The target is bacterial Ribonuclease 3.

Target sequence: MKLPILGHTFRNADLLARALTHPSARTSPGALGDNQQLEFLGDAILQAALSDLLIATHPTSSEGELTAMRASLANRHTLSELGRELGLSPFLRVGVDAAREKVHESTGALADVWEAILGAIFLDAGYQPARTWTASVYGDRIAQAKKIAEQANPKGQLQELLQSRNQPVPVYELLESVGPDHEKTFTIRVLVDEKEIGRGTGRSRKSAESTAAAHALGQIT

Starting binder: MKSKKELEDGLKEAEEIIETSDDEDEVAEAIQKKNGLAALQEFYDEGVVNDDEFDELLEYLLR

The two are predicted to dock like this:
Amino acid sequence: MKLPILGHTFRNADLLARALTHPSARTSPGALGDNQQLEFLGDAILQAALSDLLIATHPTSSEGELTAMRASLANRHTLSELGRELGLSPFLRVGVDAAREKVHESTGALADVWEAILGAIFLDAGYQPARTWTASVYGDRIAQAKKIAEQANPKGQLQELLQSRNQPVPVYELLESVGPDHEKTFTIRVLVDEKEIGRGTGRSRKSAESTAAAHALGQIT
Amino acid sequence: MKSKKELEDGLKEAEEIIETSDDEDEVAEAIQKKNGLAALQEFYDEGVVNDDEFDELLEYLLR
């Protein structure tokens, strides 16, 4: 079965039909059932495919950096975003109550179906087609993974970069807190070996620390 | 073509349900089915699916 939005033509149409079947729509007594087992498989294949692609695209990144990049790409928000971009919602089979609740448009259902389709491609055609499909759907996100990981967790990324360079852990210092109590702006700097490597502002200390870490990453990379 | 008529009939049925039904669950299902059938029609018109691929996907969408 060919669903053109996928760019993969299934030899076994039942695999695609099963991948598109949300648990709320279990209607057949047959062995196929819903997409839960395919999702389980697809999660493992996604981890392998993303690791494979990230190593190839970021050959000088440390294991810790690669782990953070993979985590920034292999999450429910990203998977649901990919599912929406593909236009999967009209093709999901959901139960009657689930259709009224728009489950086929939900973050959870779209993320699960995306993984289930990957699992189905793996069973239908093997790892290389699954890896190729992952690369195609993720697109530029693979090349931008370092930036995406830094934006999602700049403090964690700064710590990983410093550790990979055998440097001390960063220290965050509050420089200033201005404004009324309910609308304060915090200015924080980040130091390594007592040297300032970045600074940032935010509406909370944690937000300002994240901004300072992001600034430092831009300065030392 | 018989399958193309089935698609047209499916779209008409979904539209009728959307316009006349008081059942929110039934309307929601019809909207999703309409969107899938409309996408299939576009795939066929653009030449991205052949007659056999159209028929197979149509059977899936008509449930």

All structures and effects on binding described here were computed, and none has been tested by experiment.

## Candidate 1: Glu53→Leu

Glu53, in the binder's third helix, packed against the target's Lys2. Replacing it with leucine increased predicted affinity, and this became the best design so far. The binder shifted, and Leu53 settled against target Leu6, a nonpolar partner that probably suited it. The shift also rearranged contacts around target Val96 and Arg100, so the gain may not have been purely local.

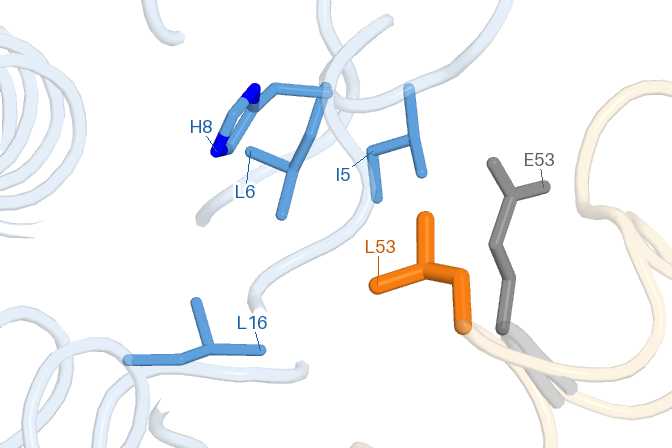
Glu53→Leu near target Leu6 and Leu16, with the old binder laid onto the new pose; close-ups show old side chains in gray, new ones in orange and target residues in blue. Dashes in these pictures mark polar contacts in a single prediction; a bond that most other predictions lack is treated as absent in the text.

## Candidate 2: Glu29→Met and Val48→Lys

Glu29, in the binder's second helix, lay against target Val96, while Val48, in the following loop, touched target Pro4. The predicted effect was positive, and both mutations were carried forward. Met29 offered Val96 a more hydrophobic partner, and Lys48 formed a backbone-to-backbone hydrogen bond with target Ile5. Either change could have supplied the gain.

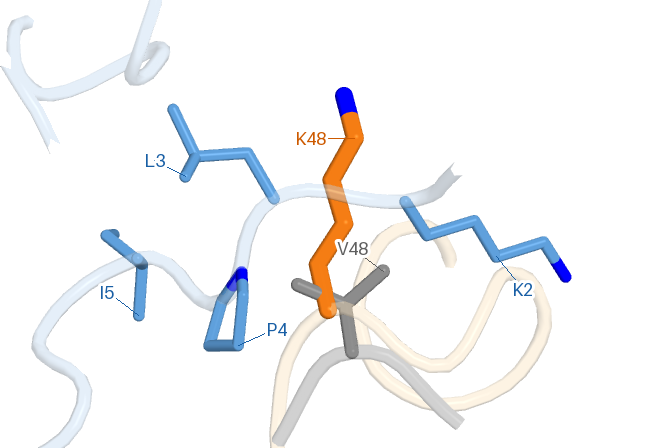
Val48→Lys beside target Lys2, Pro4 and Ile5.

## Candidate 3: Gln32→Trp and Lys48→Trp

The binder's Gln32, in helix 2, touched target Arg93 and hydrogen-bonded to the backbone of target Val94; Lys48 made the backbone bond to Ile5. Predicted affinity decreased sharply, and the pair was discarded. The complex could no longer be modeled reliably. Bulky indole rings may have obstructed close approach, although neither was tested alone.

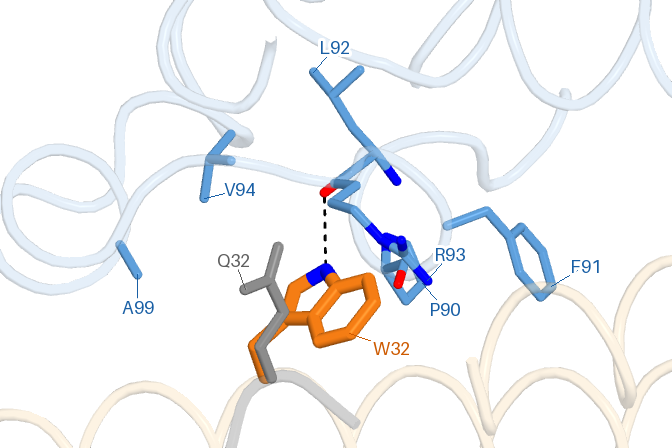
Gln32→Trp near target Arg93, Val94 and Ala99.

## Candidate 4: Leu53→Phe and Glu56→Pro

In binder helix 3, Leu53 rested on target Leu6 and Glu56 on target Phe10. These mutations had a strongly negative predicted effect and were dropped. Phe53 reached both Leu6 and Leu16 of the target, but Pro56 made no lasting contact. Proline lacks the amide hydrogen a helix needs and is a plausible culprit, though the phenylalanine may also have fitted poorly.

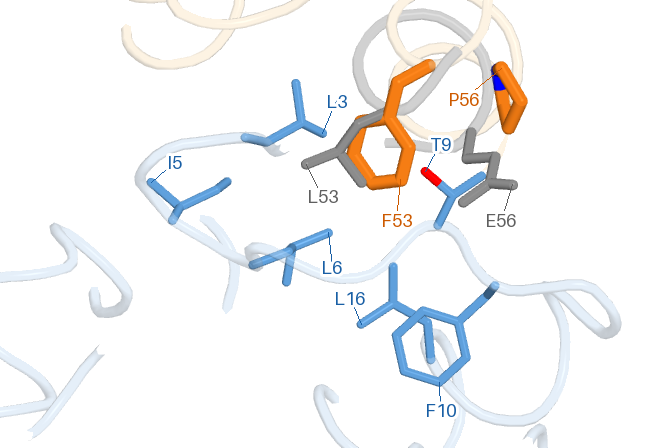
Leu53→Phe and Glu56→Pro near target Leu6, Phe10 and Leu16.

## Candidate 5: Asp52→Glu and Arg63→Tyr

The binder's Asp52 packed against target Thr9, and its terminal Arg63 grazed target Ala17, Gly30 and Arg93. Predicted affinity decreased, so neither mutation was kept. Glu52 still met Thr9, while Tyr63 only brushed Arg93. Binder Glu24 lost a backbone hydrogen bond to target Arg100, but these small differences offered no clear explanation.

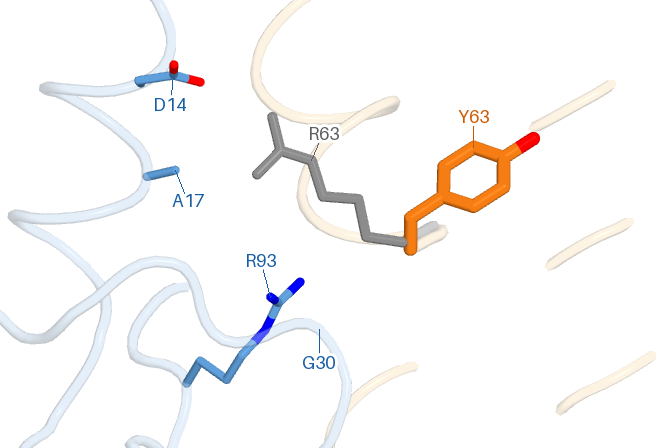
Arg63→Tyr near target Asp14, Ala17 and Arg93.

## Candidate 6: Gln32→Asp

This mutation changed only the binder glutamine that contacted target Arg93 and the Val94 backbone. The predicted effect was severely negative, and glutamine stayed. No dependable binding arrangement emerged. Aspartate is shorter, charged and unable to donate a side-chain hydrogen bond, suggesting that the site favored glutamine's reach and neutral amide.

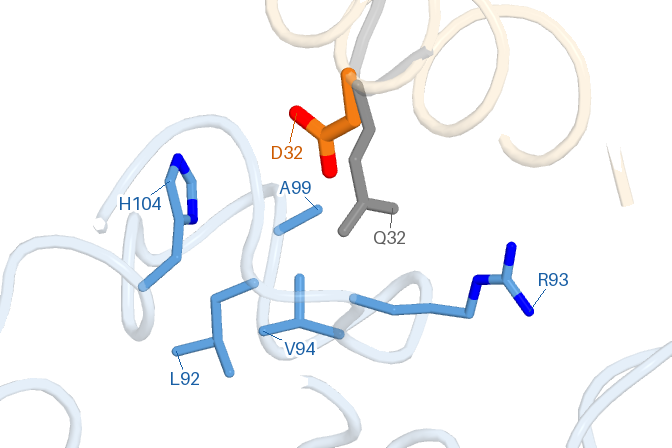
Gln32→Asp near target Arg93, Val94 and His104.

## Candidate 7: Leu40→Met

Leu40, in binder helix 2, sat against the ring of target Phe91. With methionine there, predicted affinity decreased, and leucine was retained. Met40 still touched Phe91, though the distant bond from binder Glu24 to target Arg100 disappeared. Branched leucine may have fitted the ring better than a flexible, linear chain.

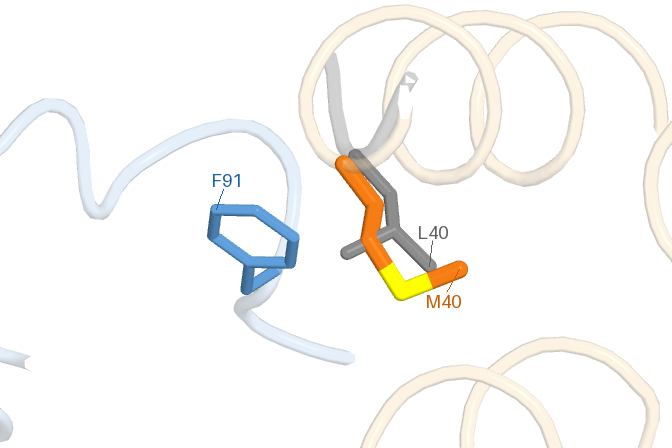
Leu40→Met beside target Phe91.

## Candidate 8: Asp52→Tyr and Leu61→Asp

Near opposite ends of binder helix 3, Asp52 contacted target Thr9 and Leu61 contacted target Phe91. A large decrease in predicted affinity ruled out the pair. Tyr52 added packing and a hydrogen bond to the backbone of target Phe10, but Asp61 scarcely reached Phe91, and binder Tyr60 lost its bond to that residue's backbone. Putting a charge beside the aromatic ring probably outweighed any benefit from the tyrosine.

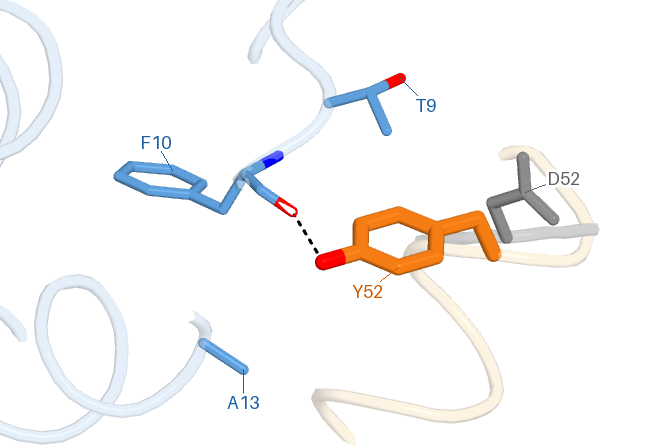
Asp52→Tyr near target Thr9, Phe10 and Ala13.

## Candidate 9: Ala28→Arg

Ala28, in binder helix 2, made only glancing contact with target Val96. The predicted effect of arginine was strongly negative, and it was not adopted. Arg28 packed against target Val96, Ala99 and Arg100, but brought its positive charge close to that of Arg100. Repulsion or crowding likely cancelled the value of the extra contact.

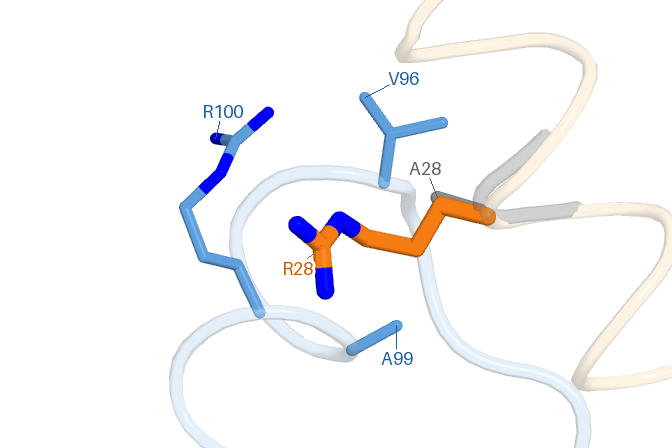
Ala28→Arg near target Val96, Ala99 and Arg100.

## Candidate 10: Glu46→Gln and Tyr60→Leu

The backbone of binder Glu46 hydrogen-bonded to target Lys2. Tyr60, in binder helix 3, packed against target Ala17, Leu20 and Arg93 and bonded to the backbones of target Leu20, Phe91 and Arg93. Predicted affinity decreased steeply, leaving the best design so far unchanged. Gln46 had no consistent partner, and Leu60 kept only Ala17. Losses at either site, with little to replace them, could account for the result.

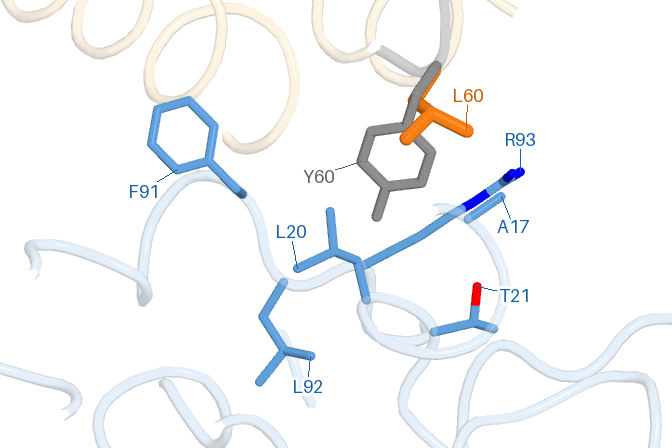
Tyr60→Leu near target Ala17, Leu20, Phe91 and Arg93.

## Candidate 11: Ala28→Val

Here valine replaced the binder alanine that just brushed target Val96. Predicted affinity increased, making this the best design so far. Val28 packed against target Val96 and Arg100, apparently filling the space without arginine's length or charge. Binder Glu24 lost its bond to Arg100 here too, so that loss alone was unlikely to explain the earlier decreases.

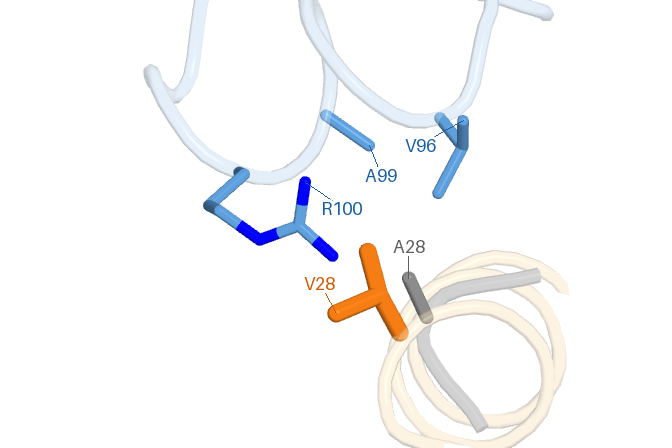
Ala28→Val near target Val96, Ala99 and Arg100.

## Candidate 12: Glu24→Trp and Asp25→Trp

At the start of binder helix 2, Glu24 lightly touched target Arg100, while Asp25 formed a salt bridge with it and packed against target Val96. The predicted effect was strongly negative, and both acids were retained. The binder had no trustworthy modeled position. Removing the charges opposite Arg100, adding large rings, or both may have been responsible.

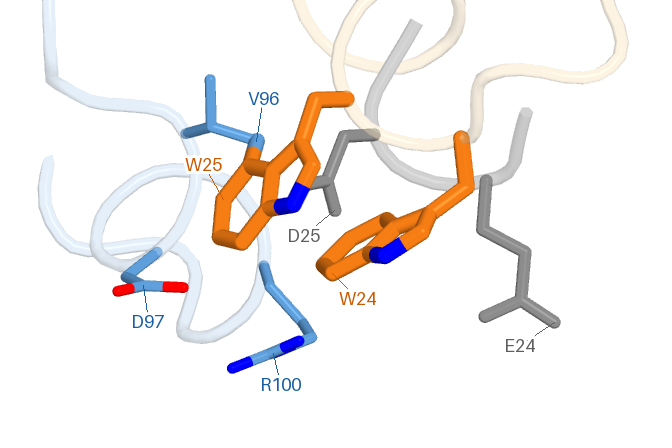
Glu24→Trp and Asp25→Trp near target Val96, Asp97 and Arg100.

## Candidate 13: Leu40→Tyr

Tyrosine took the place of the binder's Leu40, which packed against target Phe91. It was rejected after a large decrease in predicted affinity. Tyr40 hardly touched Phe91, binder Phe43 lost contact with target Gly87, and the backbone bond between binder Lys48 and target Ile5 disappeared. The larger ring seems to have disturbed its neighbors' fit.

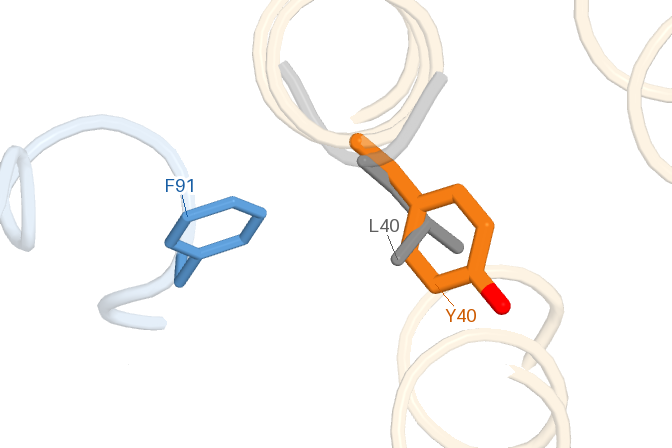
Leu40→Tyr beside target Phe91.

## Candidate 14: Gly36→Ala

Gly36, in binder helix 2, skimmed target Pro90 and Phe91. Predicted affinity was essentially unchanged, and glycine stayed. Ala36 touched the same residues just as lightly, so the methyl group apparently added little. Binder Gln32 traded its bond to target Val94 for one to target His104.

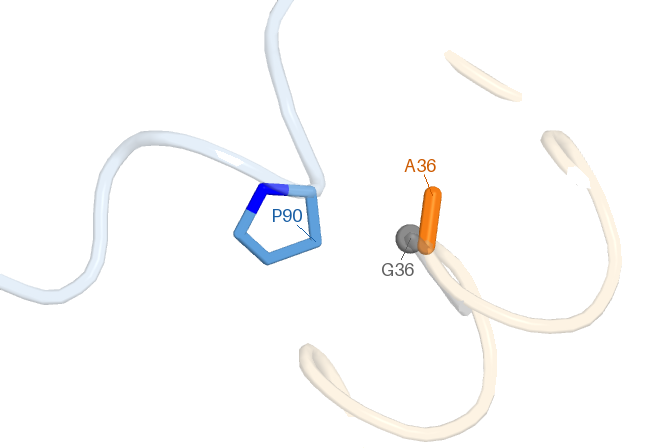
Gly36→Ala beside target Pro90.

## Candidate 15: Asp25→Gln and Met29→Glu

The binder's Asp25 and Met29 both packed against target Val96, with Asp25 also forming the salt bridge to target Arg100. The predicted effect was negative, and the mutations were set aside. Gln25 kept Val96 but lost the bridge, which binder Glu24 took over, and Glu29 made no persistent contact. Reduced hydrophobic cover on Val96 may have mattered, as may the altered charge pairing.

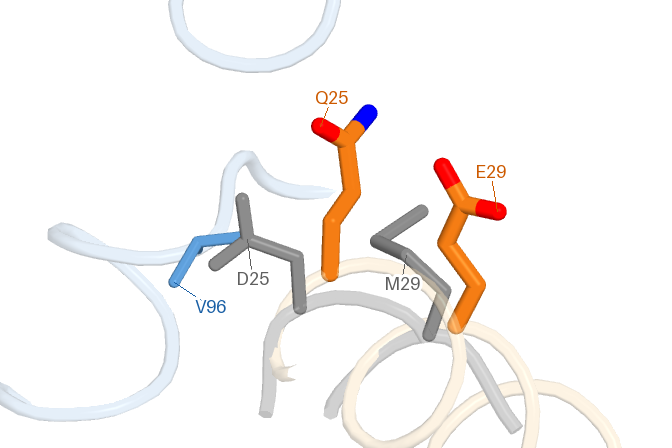
Asp25→Gln and Met29→Glu near target Val96, with the old binder laid onto the new pose.

## Candidate 16: Leu61→Tyr

Leu61, late in binder helix 3, lay against target Phe91. Tyrosine greatly decreased predicted affinity and was not kept. Tyr61 packed against Phe91 and bonded to its backbone, but neighboring Tyr60 lost its bonds to the backbones of target Leu20, Phe91 and Arg93, gaining one to target Thr21. The added bulk probably displaced that neighbor without making up for it.

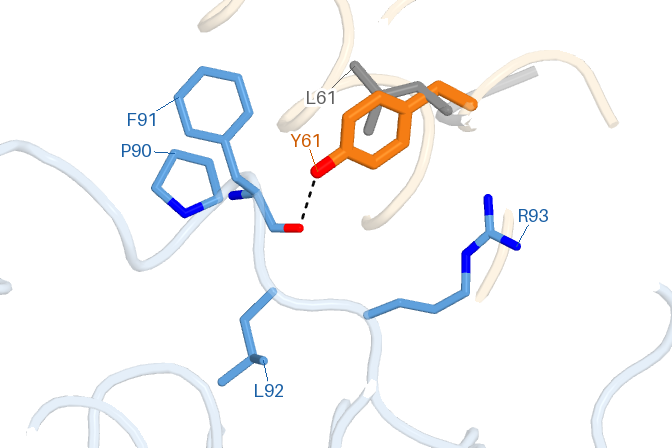
Leu61→Tyr near target Pro90, Phe91 and Arg93.

## Candidate 17: Leu57→Val

The binder's Leu57 reached from helix 3 to target Leu16. Shortening it to valine had a negative predicted effect, so leucine remained. Val57 touched target Phe91 instead, suggesting that it was too short to maintain the packing against Leu16.

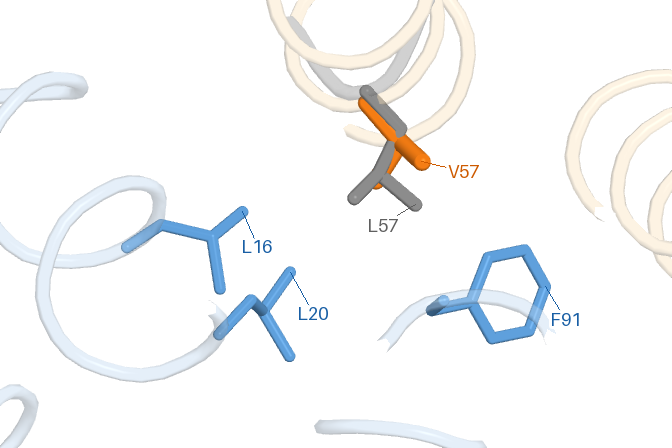
Leu57→Val among target Leu16, Leu20 and Phe91.

## Candidate 18: Glu56→Gln and Tyr60→Ile

Binder Glu56 rested on target Phe10, while Tyr60 packed against target Ala17, Leu20 and Arg93 and made its backbone hydrogen bonds. Predicted affinity increased, and both mutations were kept. Gln56 bonded to the Phe10 backbone and packed against target Phe10 and Ala13. Ile60 gave up the tyrosine's bonds but packed against target Leu16 and Ala17, and binder Gln32 switched from target Val94 to His104. Unlike in candidate 10, new contacts may have compensated for losing tyrosine, though neither mutation can be credited alone.

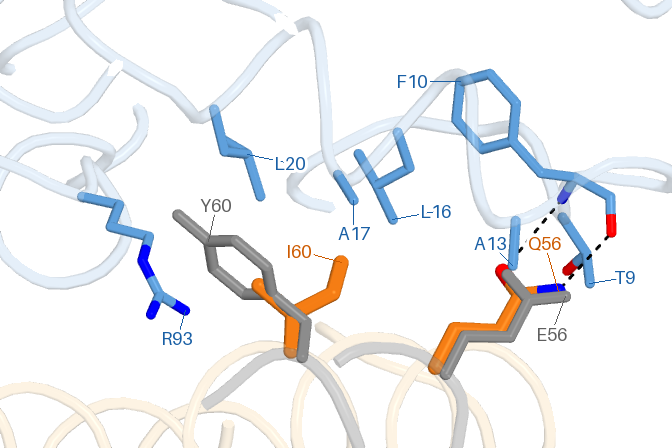
Glu56→Gln and Tyr60→Ile near target Phe10, Ala13, Leu16 and Ala17.

## The resulting design

Candidate 18 was the best overall, with a confidently modeled interface and much higher predicted affinity than the starting binder. It carried Ala28→Val, Glu29→Met, Val48→Lys, Glu53→Leu, Glu56→Gln and Tyr60→Ile.

Final sequence: MKSKKELEDGLKEAEEIIETSDDEDEVVMAIQKKNGLAALQEFYDEGKVNDDLFDQLLEILLR

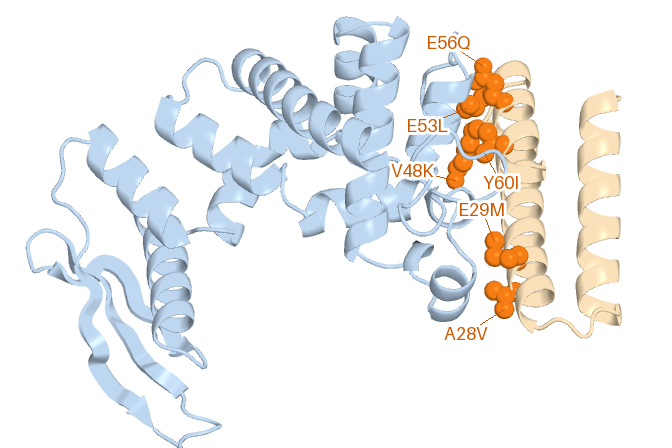
The final complex, with the target in pale blue, the binder in pale orange and side chains that differ from the start as orange spheres.

## What this target favors

The predictions favor medium-sized aliphatic side chains on the target's hydrophobic patches: binder Leu40 and Leu61 against Phe91, Leu53 against Leu6, Leu57 and Ile60 against Leu16, and Val28 and Met29 against Val96. Binder Ala39 and Phe43 also packed against Phe91 but were never varied.

Around these patches, the models favor an acid at binder position 25 opposite target Arg100, glutamine at 32 near target Val94 and His104, glutamine at 56 by the target's Phe10 backbone, and a backbone bond from position 48 to target Ile5. Support for positions 25, 29, 48, 56 and 60 came only from paired mutations.

The predictions argue against tyrosine at binder positions 40 and 61, arginine at 28, aspartate or tryptophan at 32, and a shorter chain at 57. Less certainly, they disfavor a charge at 61, proline within helix 3 and tryptophans at 24 and 25.